The target is a STAS domain-containing protein from Pseudomonadota.

Target sequence: MVYGFLNAFWRHSRQFRTPPGVRSSMATPPIQSVALPRIVDLDALDALREALLDALHAGPVEISAAAVERMSTNGLFMLLSAAETARRAGSELSIVKTSDAVRAAIARLGLAEAFAPLSRDR

Starting binder sequence: MDEIEIRFFFNLIIIVLKKAYGEGASEKEIRRQVKAYAREIKKYIKEGKISKSDYKKFKKEIKEDGDFTEEQKKEIIEIFDSVVNE

In silico complex, binder last:
Amino acid sequence: MVYGFLNAFWRHSRQFRTPPGVRSSMATPPIQSVALPRIVDLDALDALREALLDALHAGPVEISAAAVERMSTNGLFMLLSAAETARRAGSELSIVKTSDAVRAAIARLGLAEAFAPLSRDR
Amino acid sequence: MDEIEIRFFFNLIIIVLKKAYGEGASEKEIRRQVKAYAREIKKYIKEGKISKSDYKKFKKEIKEDGDFTEEQKKEIIEIFDSVVNE
Repeated sequence: MVYGFLNAFWRHSRQFRTPPGVRSSMATPPIQSVALPRIVDLDALDALREALLDALHAGPVEISAAAVERMSTNGLFMLLSAAETARRAGSELSIVKTSDAVRAAIARLGLAEAFAPLSRDR
Repeated sequence: MDEIEIRFFFNLIIIVLKKAYGEGASEKEIRRQVKAYAREIKKYIKEGKISKSDYKKFKKEIKEDGDFTEEQKKEIIEIFDSVVNE
């Protein structure tokens, strides 16, 4: 093994910026669908975080909250963090469906203005 | 942690702190939360998951945030530095 190989290895690892599924395509990255579970409580937060991070890495994110019957404060905070993360990465995150429970939680916590730009109005 | 994971982590901290200040949480509760987040940041720096440069950029974002008062910015940063640099 030559010393140039080790240097190239560091450069190659640092230069890994292209998503594996998109090489020289002019097509937009595939939209990542995330369906929120029925109960978004403390027990659901680790799985939600991982799902949001996986989606953020793969492309623009569309969230369906239609099934949600209970929404915790921390679940809402994770959605807001994911949205800001997408914005800063030059991507998008939207909430394409909601439920009465989600809308009530947003209103109760005074987060309507924060969530308004994320709603995809149909 | 890559840039997306680091950003998600820091954004979540900012969002939670803004809510706690906005709800009028006690100074004791605020300091307890800020210390807890500082310990997580310190842990990730020690593990090499977050760089000191990432931490410096995060402090700058807090200093430039329009939704924290200058007193709140000072409090957050002093506690962060106290714990992270301990």

All structures and outcomes here are predicted by a model rather than measured, so real binding may differ.

## Variant 1

The binder changes L12Q+K19V score below the starting design, which remains the template. Binder L12 lies against target F77 and S81; the more polar glutamine keeps F77 and a backbone hydrogen bond to S81 but loses the packing against that serine. Valine at position 19 touches target L6 and F77 but gives up the lysine's hydrogen bond to the target L109 backbone. The binder also shifts, and either loss could contribute.

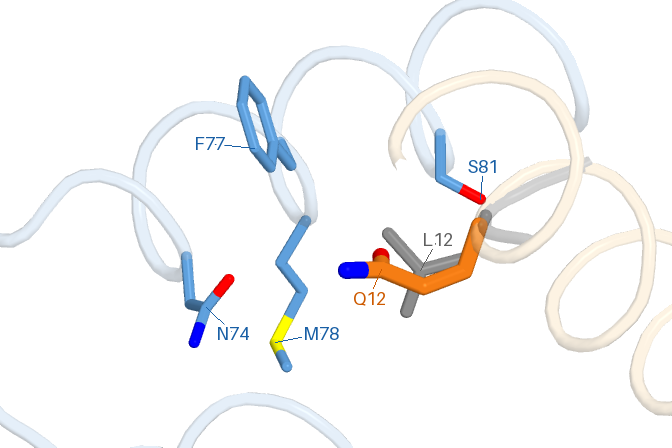
L12Q near target N74, F77, M78 and S81, with the old binder laid onto the new pose; the old side chain is gray, the new one orange and target residues blue. Throughout, dashed lines are the polar contacts of just the one model drawn; a bond that most other predictions lack is treated as absent in the text.

## Variant 2

D2E+I15L is far inferior to the template by the score. In the template, binder D2 hydrogen-bonds to target H57, and binder I15 nestles against target F77, L80 and S81. Both changes are chemically conservative, yet the variant cannot be placed reliably on the target. Side-chain length or branching may therefore matter at one or both sites.

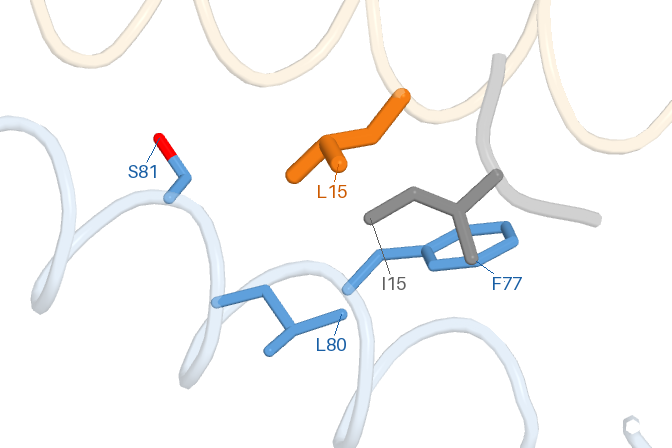
I15L beside target F77, L80 and S81.

## Variant 3

Q33K+E61Q is predicted to stabilize the complex and becomes the template. Position 33, in the binder's second helix, makes no consistent target contact before or after. In the third helix, Q61 rests against target R88 where the glutamate formed a salt bridge, and elsewhere binder K19 gains packing against target L109. These contacts do not readily explain why giving up a charge pair should accompany an improvement.

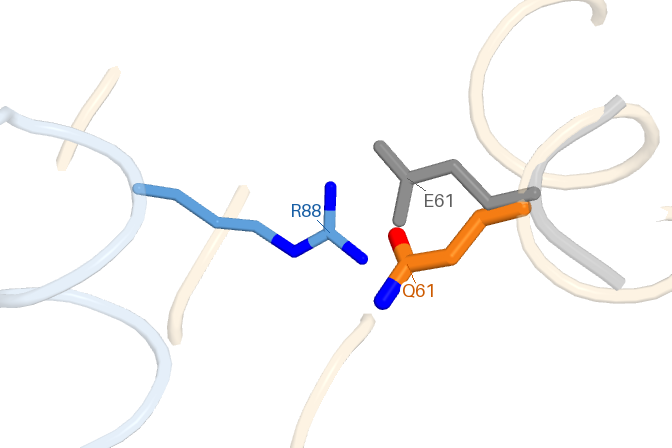
E61Q beside target R88, with the old binder laid onto the new pose.

## Variant 4

With E5D+I15V, the binder scores far below the template. The model finds no dependable binding arrangement, so only the old contacts offer clues: binder E5 meets target W10 and L53, and binder I15 meets target F77, L80 and S81. Each change removes one carbon, which may leave a side chain too short for its partners.

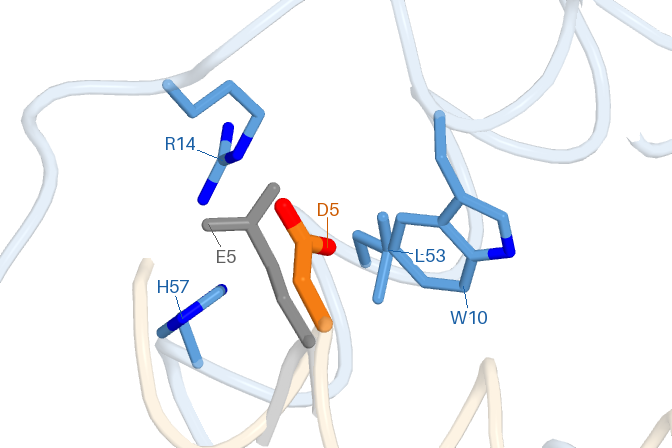
E5D among target W10, R14, L53 and H57, with the variant laid onto the template's pose.

## Variant 5

E5W+E40N is predicted to destabilize the complex greatly. A bulky tryptophan replaces the glutamate beside target W10 and L53, while binder position 40, which touches target N7 from the second helix, becomes shorter and neutral. Crowding at position 5 is conceivable, but the variant's placement is too uncertain to show it.

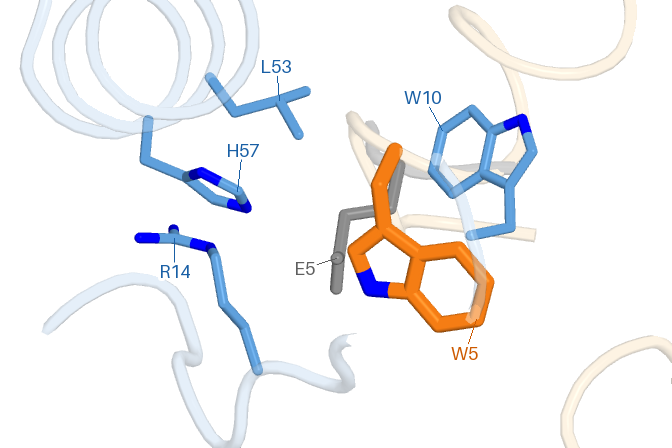
E5W among target W10, R14, L53 and H57, with the variant laid onto the template's pose.

## Variant 6

I4H+R7Q scores level with the template and is not carried forward. Binder H4 preserves the isoleucine's contacts with target L56 and H57 and also reaches target T85. Binder Q7 lies along target T85 and R88 as the arginine did, and binder E5 gains a salt bridge to target R49. Both replacements appear able to cover the same surface, although opposing effects could also cancel.

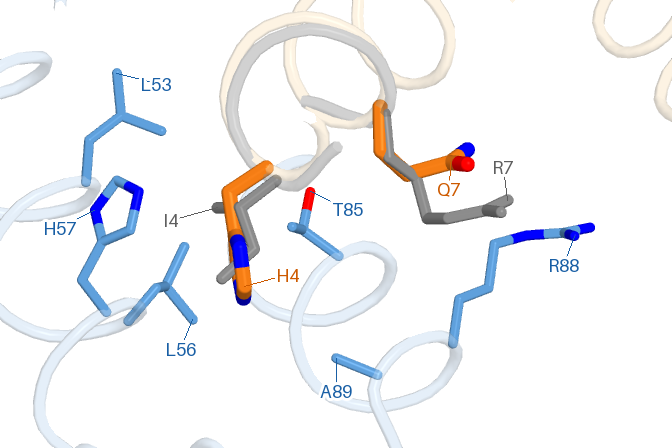
I4H+R7Q near target L56, H57, T85 and R88.

## Variant 7

By the score, D2Y+I15M is far inferior, and no reliable complex emerges. A large aromatic ring replaces the aspartate that hydrogen-bonds to target H57, and flexible methionine replaces the branched isoleucine against target F77, L80 and S81. As in variant 2, these binder positions change together, so their effects cannot be separated.

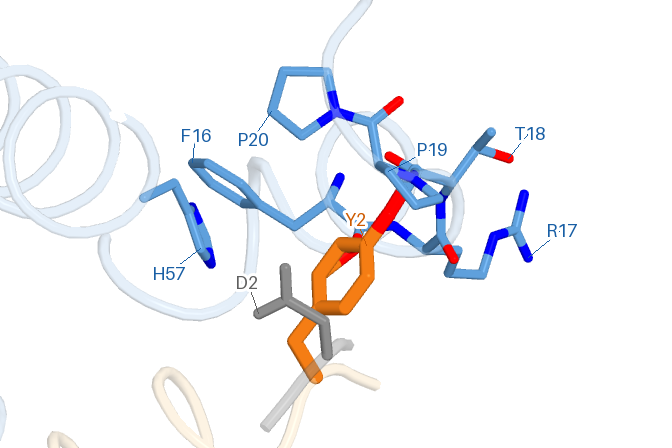
D2Y near target H57 and the target segment from F16 to P20.

## Variant 8

F9Y+L12Y scores above the template and replaces it. Binder Y12 keeps the leucine's packing against target F77 and S81 and its backbone hydrogen bond to S81. It trades target L6 for F5 and M78 and adds a hydrogen bond to target N74. As the binder repositions, its residue 9 moves from target W10 to F5 and L6.

Tyrosine plausibly suits position 12 because its ring can cover nonpolar surface while its hydroxyl reaches a polar partner. F9Y may nevertheless share in the gain.

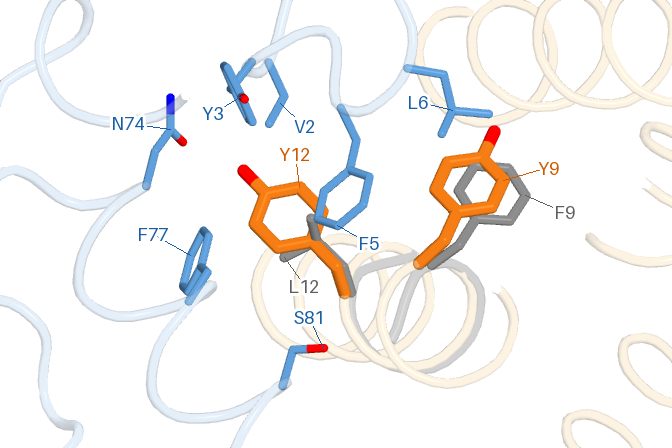
F9Y+L12Y with target F5, L6, N74, F77 and S81.

## Variant 9

E5R+Y12M is predicted to destabilize the complex relative to the new template. Methionine retains the tyrosine's packing partners and adds target L6, but loses the hydrogen bond to target N74. Binder R5 gains a salt bridge to target E50 and a hydrogen bond to the target F9 backbone, yet also approaches the positive charge of target R49. That repulsion, the lost bond or both may outweigh the gains.

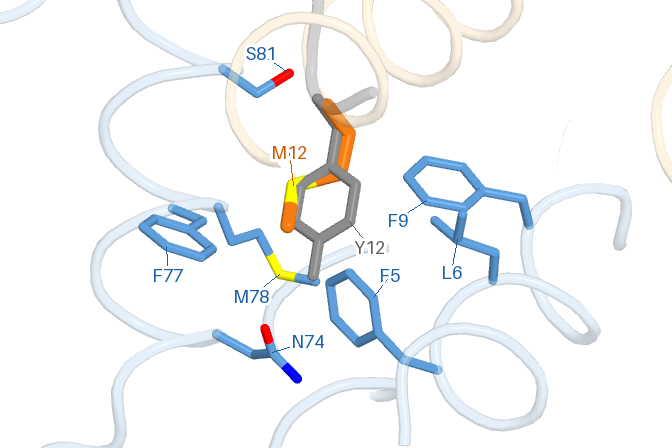
Y12M among target F5, L6, N74, F77, M78 and S81.

## Variant 10

The pair V16L+E40Q scores far below the template. Leucine touches target F77 just as valine does, while binder position 40 loses its faint contact with target G4 through N7. The binder shifts, separating its F8 from target L56 and breaking the hydrogen bond from its K19 to the target L109 backbone. The larger leucine may displace the first helix, though E40Q could also contribute.

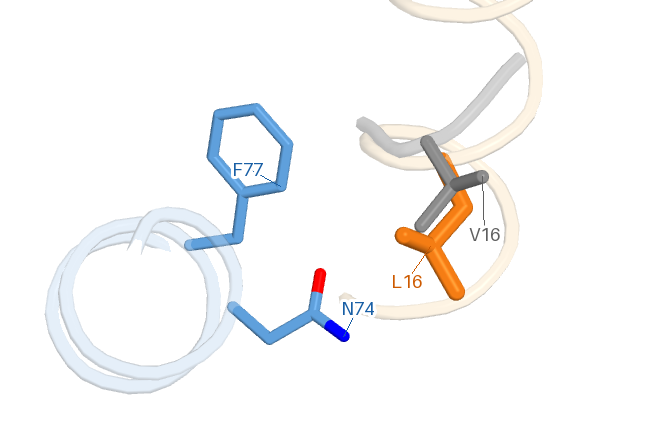
V16L beside target N74 and F77, with the old binder laid onto the new pose.

## Variant 11

E5M+K19R is predicted to destabilize the complex substantially. Binder M5 keeps target L53 and adds target F9, and binder R19 reproduces the lysine's contacts with target F77 and L109, so the changed sites offer little explanation. Elsewhere, binder Y44 gains a hydrogen bond to target W10, but binder F8 loses target R49 and L56, and binder V16 leaves target F77. These indirect losses may matter more than the additions.

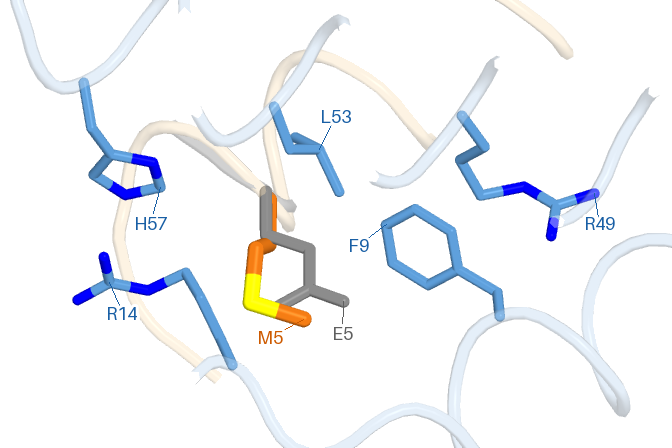
E5M near target F9, R14, R49, L53 and H57.

## Variant 12

M1F+Y37W is inferior by the score. At the binder's N terminus, methionine rests against target L6, whereas phenylalanine only grazes target W10. In the second helix, tryptophan contacts target N7 in place of the tyrosine's light touch on target V2 and Y3. The binder moves and its F8 loses target L56, suggesting that extra bulk at the edges can disturb central packing.

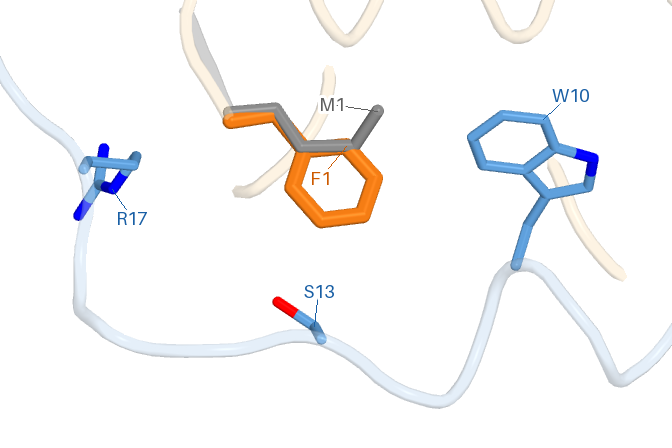
M1F near target W10, S13 and R17, with the old binder laid onto the new pose.

## Variant 13

D2N+V16Q scores far below the template, and its position on the target is unresolved. Asparagine preserves the aspartate's shape but removes the charge beside target H57. Glutamine puts a longer, polar side chain where valine meets the ring of target F77. Either change could undermine one end of the binder's contact surface.

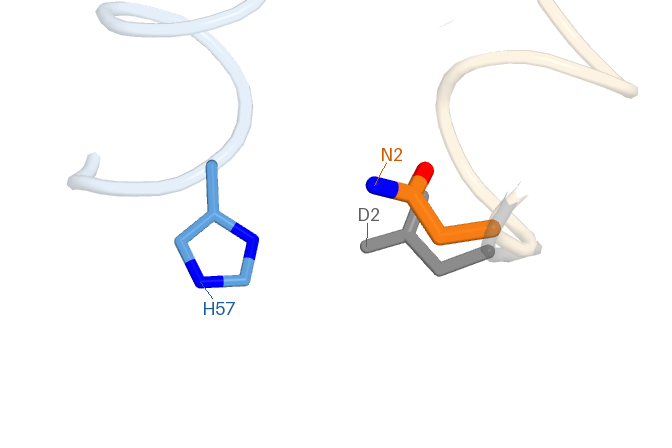
D2N beside target H57.

## Variant 14

R7Q+K19H is superior by the score and becomes the template. Binder Q7 keeps the contacts with target T85 and R88. Binder H19 retains target F77 and the hydrogen bond to the target L109 backbone, although packing against L109 disappears, as does the contact between binder F8 and target L56 in the shifted complex.

Removing a positive charge near target R88 may help, and a histidine ring may suit target F77. Since R7Q brings no net gain in variant 6, K19H is a tempting explanation, but the templates and partner changes differ.

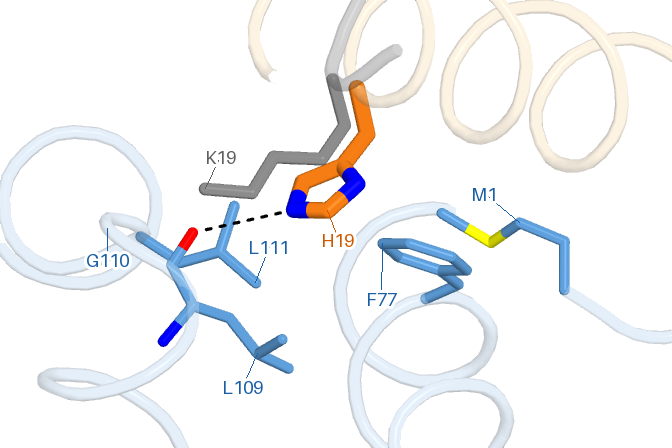
K19H near target F77, L109, G110 and L111.

## Variant 15

I4S+Q7E is predicted to destabilize the complex. The small serine hydrogen-bonds to target H57 but forfeits the isoleucine's packing against target L56 and H57. Glutamate might be expected to pair with target R88, yet it leaves that residue and only brushes target T85. The binder shifts, and its D2 also loses packing against target H57. A new hydrogen bond seems insufficient to repay the lost surface contact.

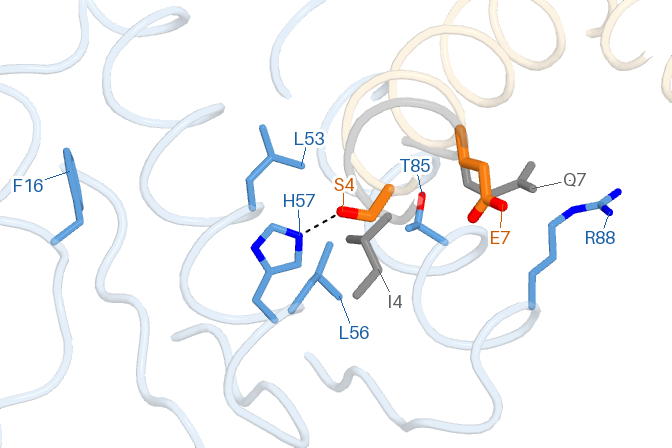
I4S+Q7E near target L56, H57, T85 and R88.

## Variant 16

The binder carrying E5Y+N11A scores below the template. Its Y5 keeps target W10 and L53 and adds target S13. Alanine at position 11 still touches target S81 and E84 but lacks the amide that hydrogen-bonds to target T85. That missing bond is a plausible cost, although the tyrosine may carry its own.

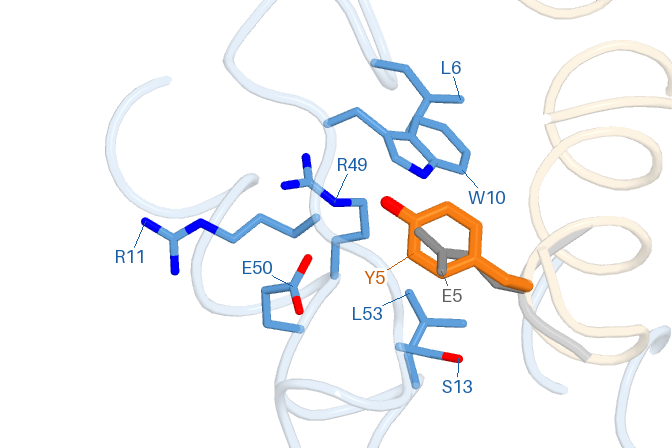
E5Y among target W10, S13, R49, E50 and L53.

## Variant 17

E5I+F8D is far inferior by the score. Binder F8 sits in a broad pocket formed by target W10, R49, L52, L53, M78, S81 and A82. Aspartate adds hydrogen bonds to target S81, T85 and the A82 backbone but abandons much of that packing. Binder I5 exchanges target L53 for S13, and binder D2, I4 and Q7 all lose contacts as the helix moves. Placing a small charged group in a largely nonpolar pocket probably costs more than its hydrogen bonds return, though E5I may add to the damage.

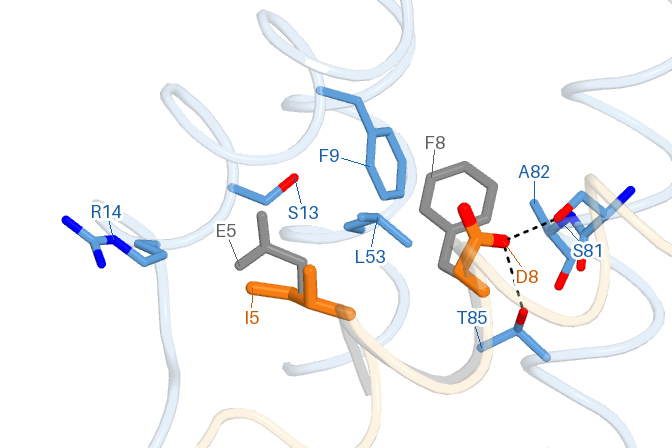
E5I+F8D near target S13, L53, S81, A82 and T85.

## Variant 18

Y12V+Q61E scores below the template. In a shifted complex, valine reaches only target F5 and S81, losing target F77 and M78 and the hydrogen bonds to target N74 and S81. Binder E61 restores the salt bridge to target R88. The result agrees with variants 3 and 8 in favoring designs with Q61 and Y12, without isolating either residue.

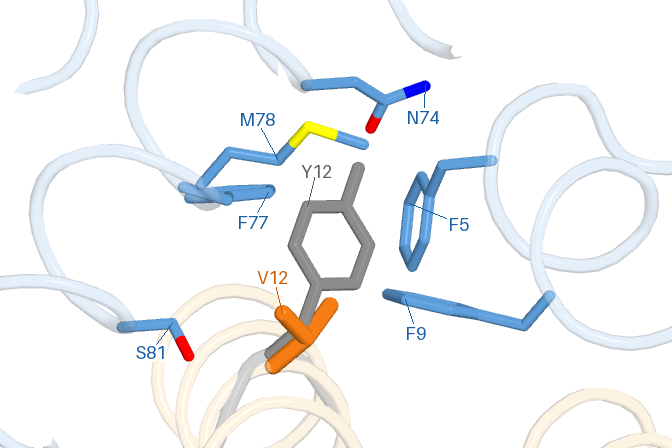
Y12V among target F5, N74, F77, M78 and S81.

## Variant 19

F8Y+K33Q leaves the predicted stability essentially unchanged, so the template stays. The binder shifts, and its Y8 holds target L53, M78, S81 and A82 while releasing target W10, R49 and L52. Binder position 33 again has no lasting target contact. The contrast with variant 17 suggests that an aromatic ring at position 8 matters more than its exact set of neighbors.

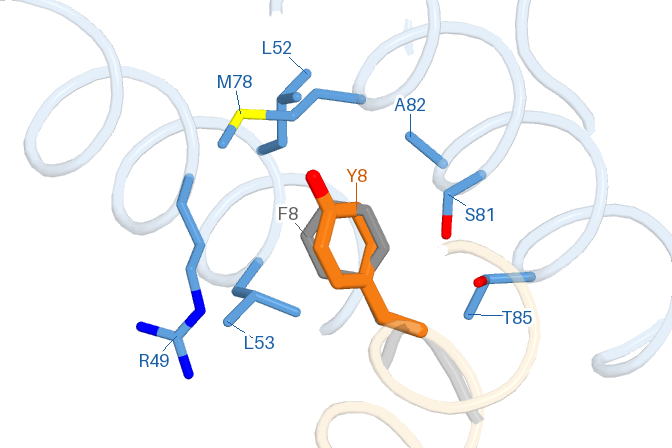
F8Y near target R49, L52, L53, M78, S81 and A82.

## The final design

Variant 14 is the best design overall. It carries R7Q+F9Y+L12Y+K19H+Q33K+E61Q, scores far above the starting binder and has a confidently predicted interface.

Final binder sequence: MDEIEIQFYFNYIIIVLKHAYGEGASEKEIRRKVKAYAREIKKYIKEGKISKSDYKKFKKQIKEDGDFTEEQKKEIIEIFDSVVNE

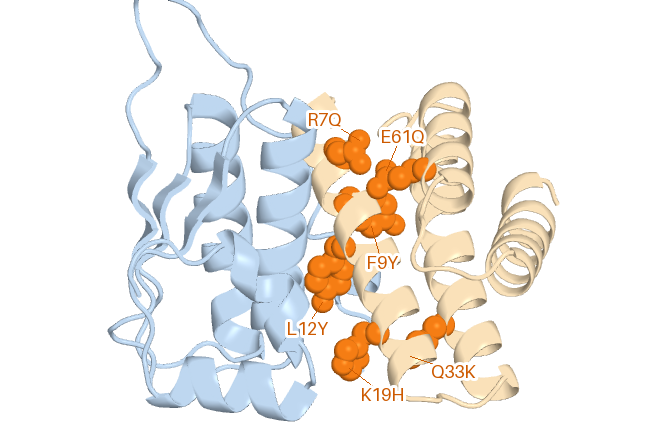
The whole final complex, with the target in pale blue, the binder in pale orange and the side chains that differ from the start as orange spheres.

## What the predictions favor

Because every variant combines two changes, preferences at single positions are inferences. The binder's first helix carries most of the interface. At its center, the predictions favor an aromatic ring at position 8, against target L53, M78, S81 and A82, and tyrosine at position 12, which covers target F77 and M78 and hydrogen-bonds to target N74. Beside these, the branched nonpolar binder residues I15 and V16 meet target F77. Every variant altering either scores far lower, even when the replacement is similar.

Around this core, the favored binder has aspartate at position 2 for target H57, asparagine at 11 for target T85 and histidine at 19 for the target L109 backbone. Position 4 appears to need enough bulk to cover target L56, as isoleucine and histidine do. Neutral glutamines at 7 and 61 suit target R88, with no evident need for a salt bridge. Glutamate is the safest choice at 5, since every variant replacing it scores lower, and the same holds at 40 on thinner evidence.

The predictions argue against a small charged residue in the aromatic pocket, smaller side chains at binder positions 4, 11 and 12, and new polar contacts obtained at the expense of packing along the first helix.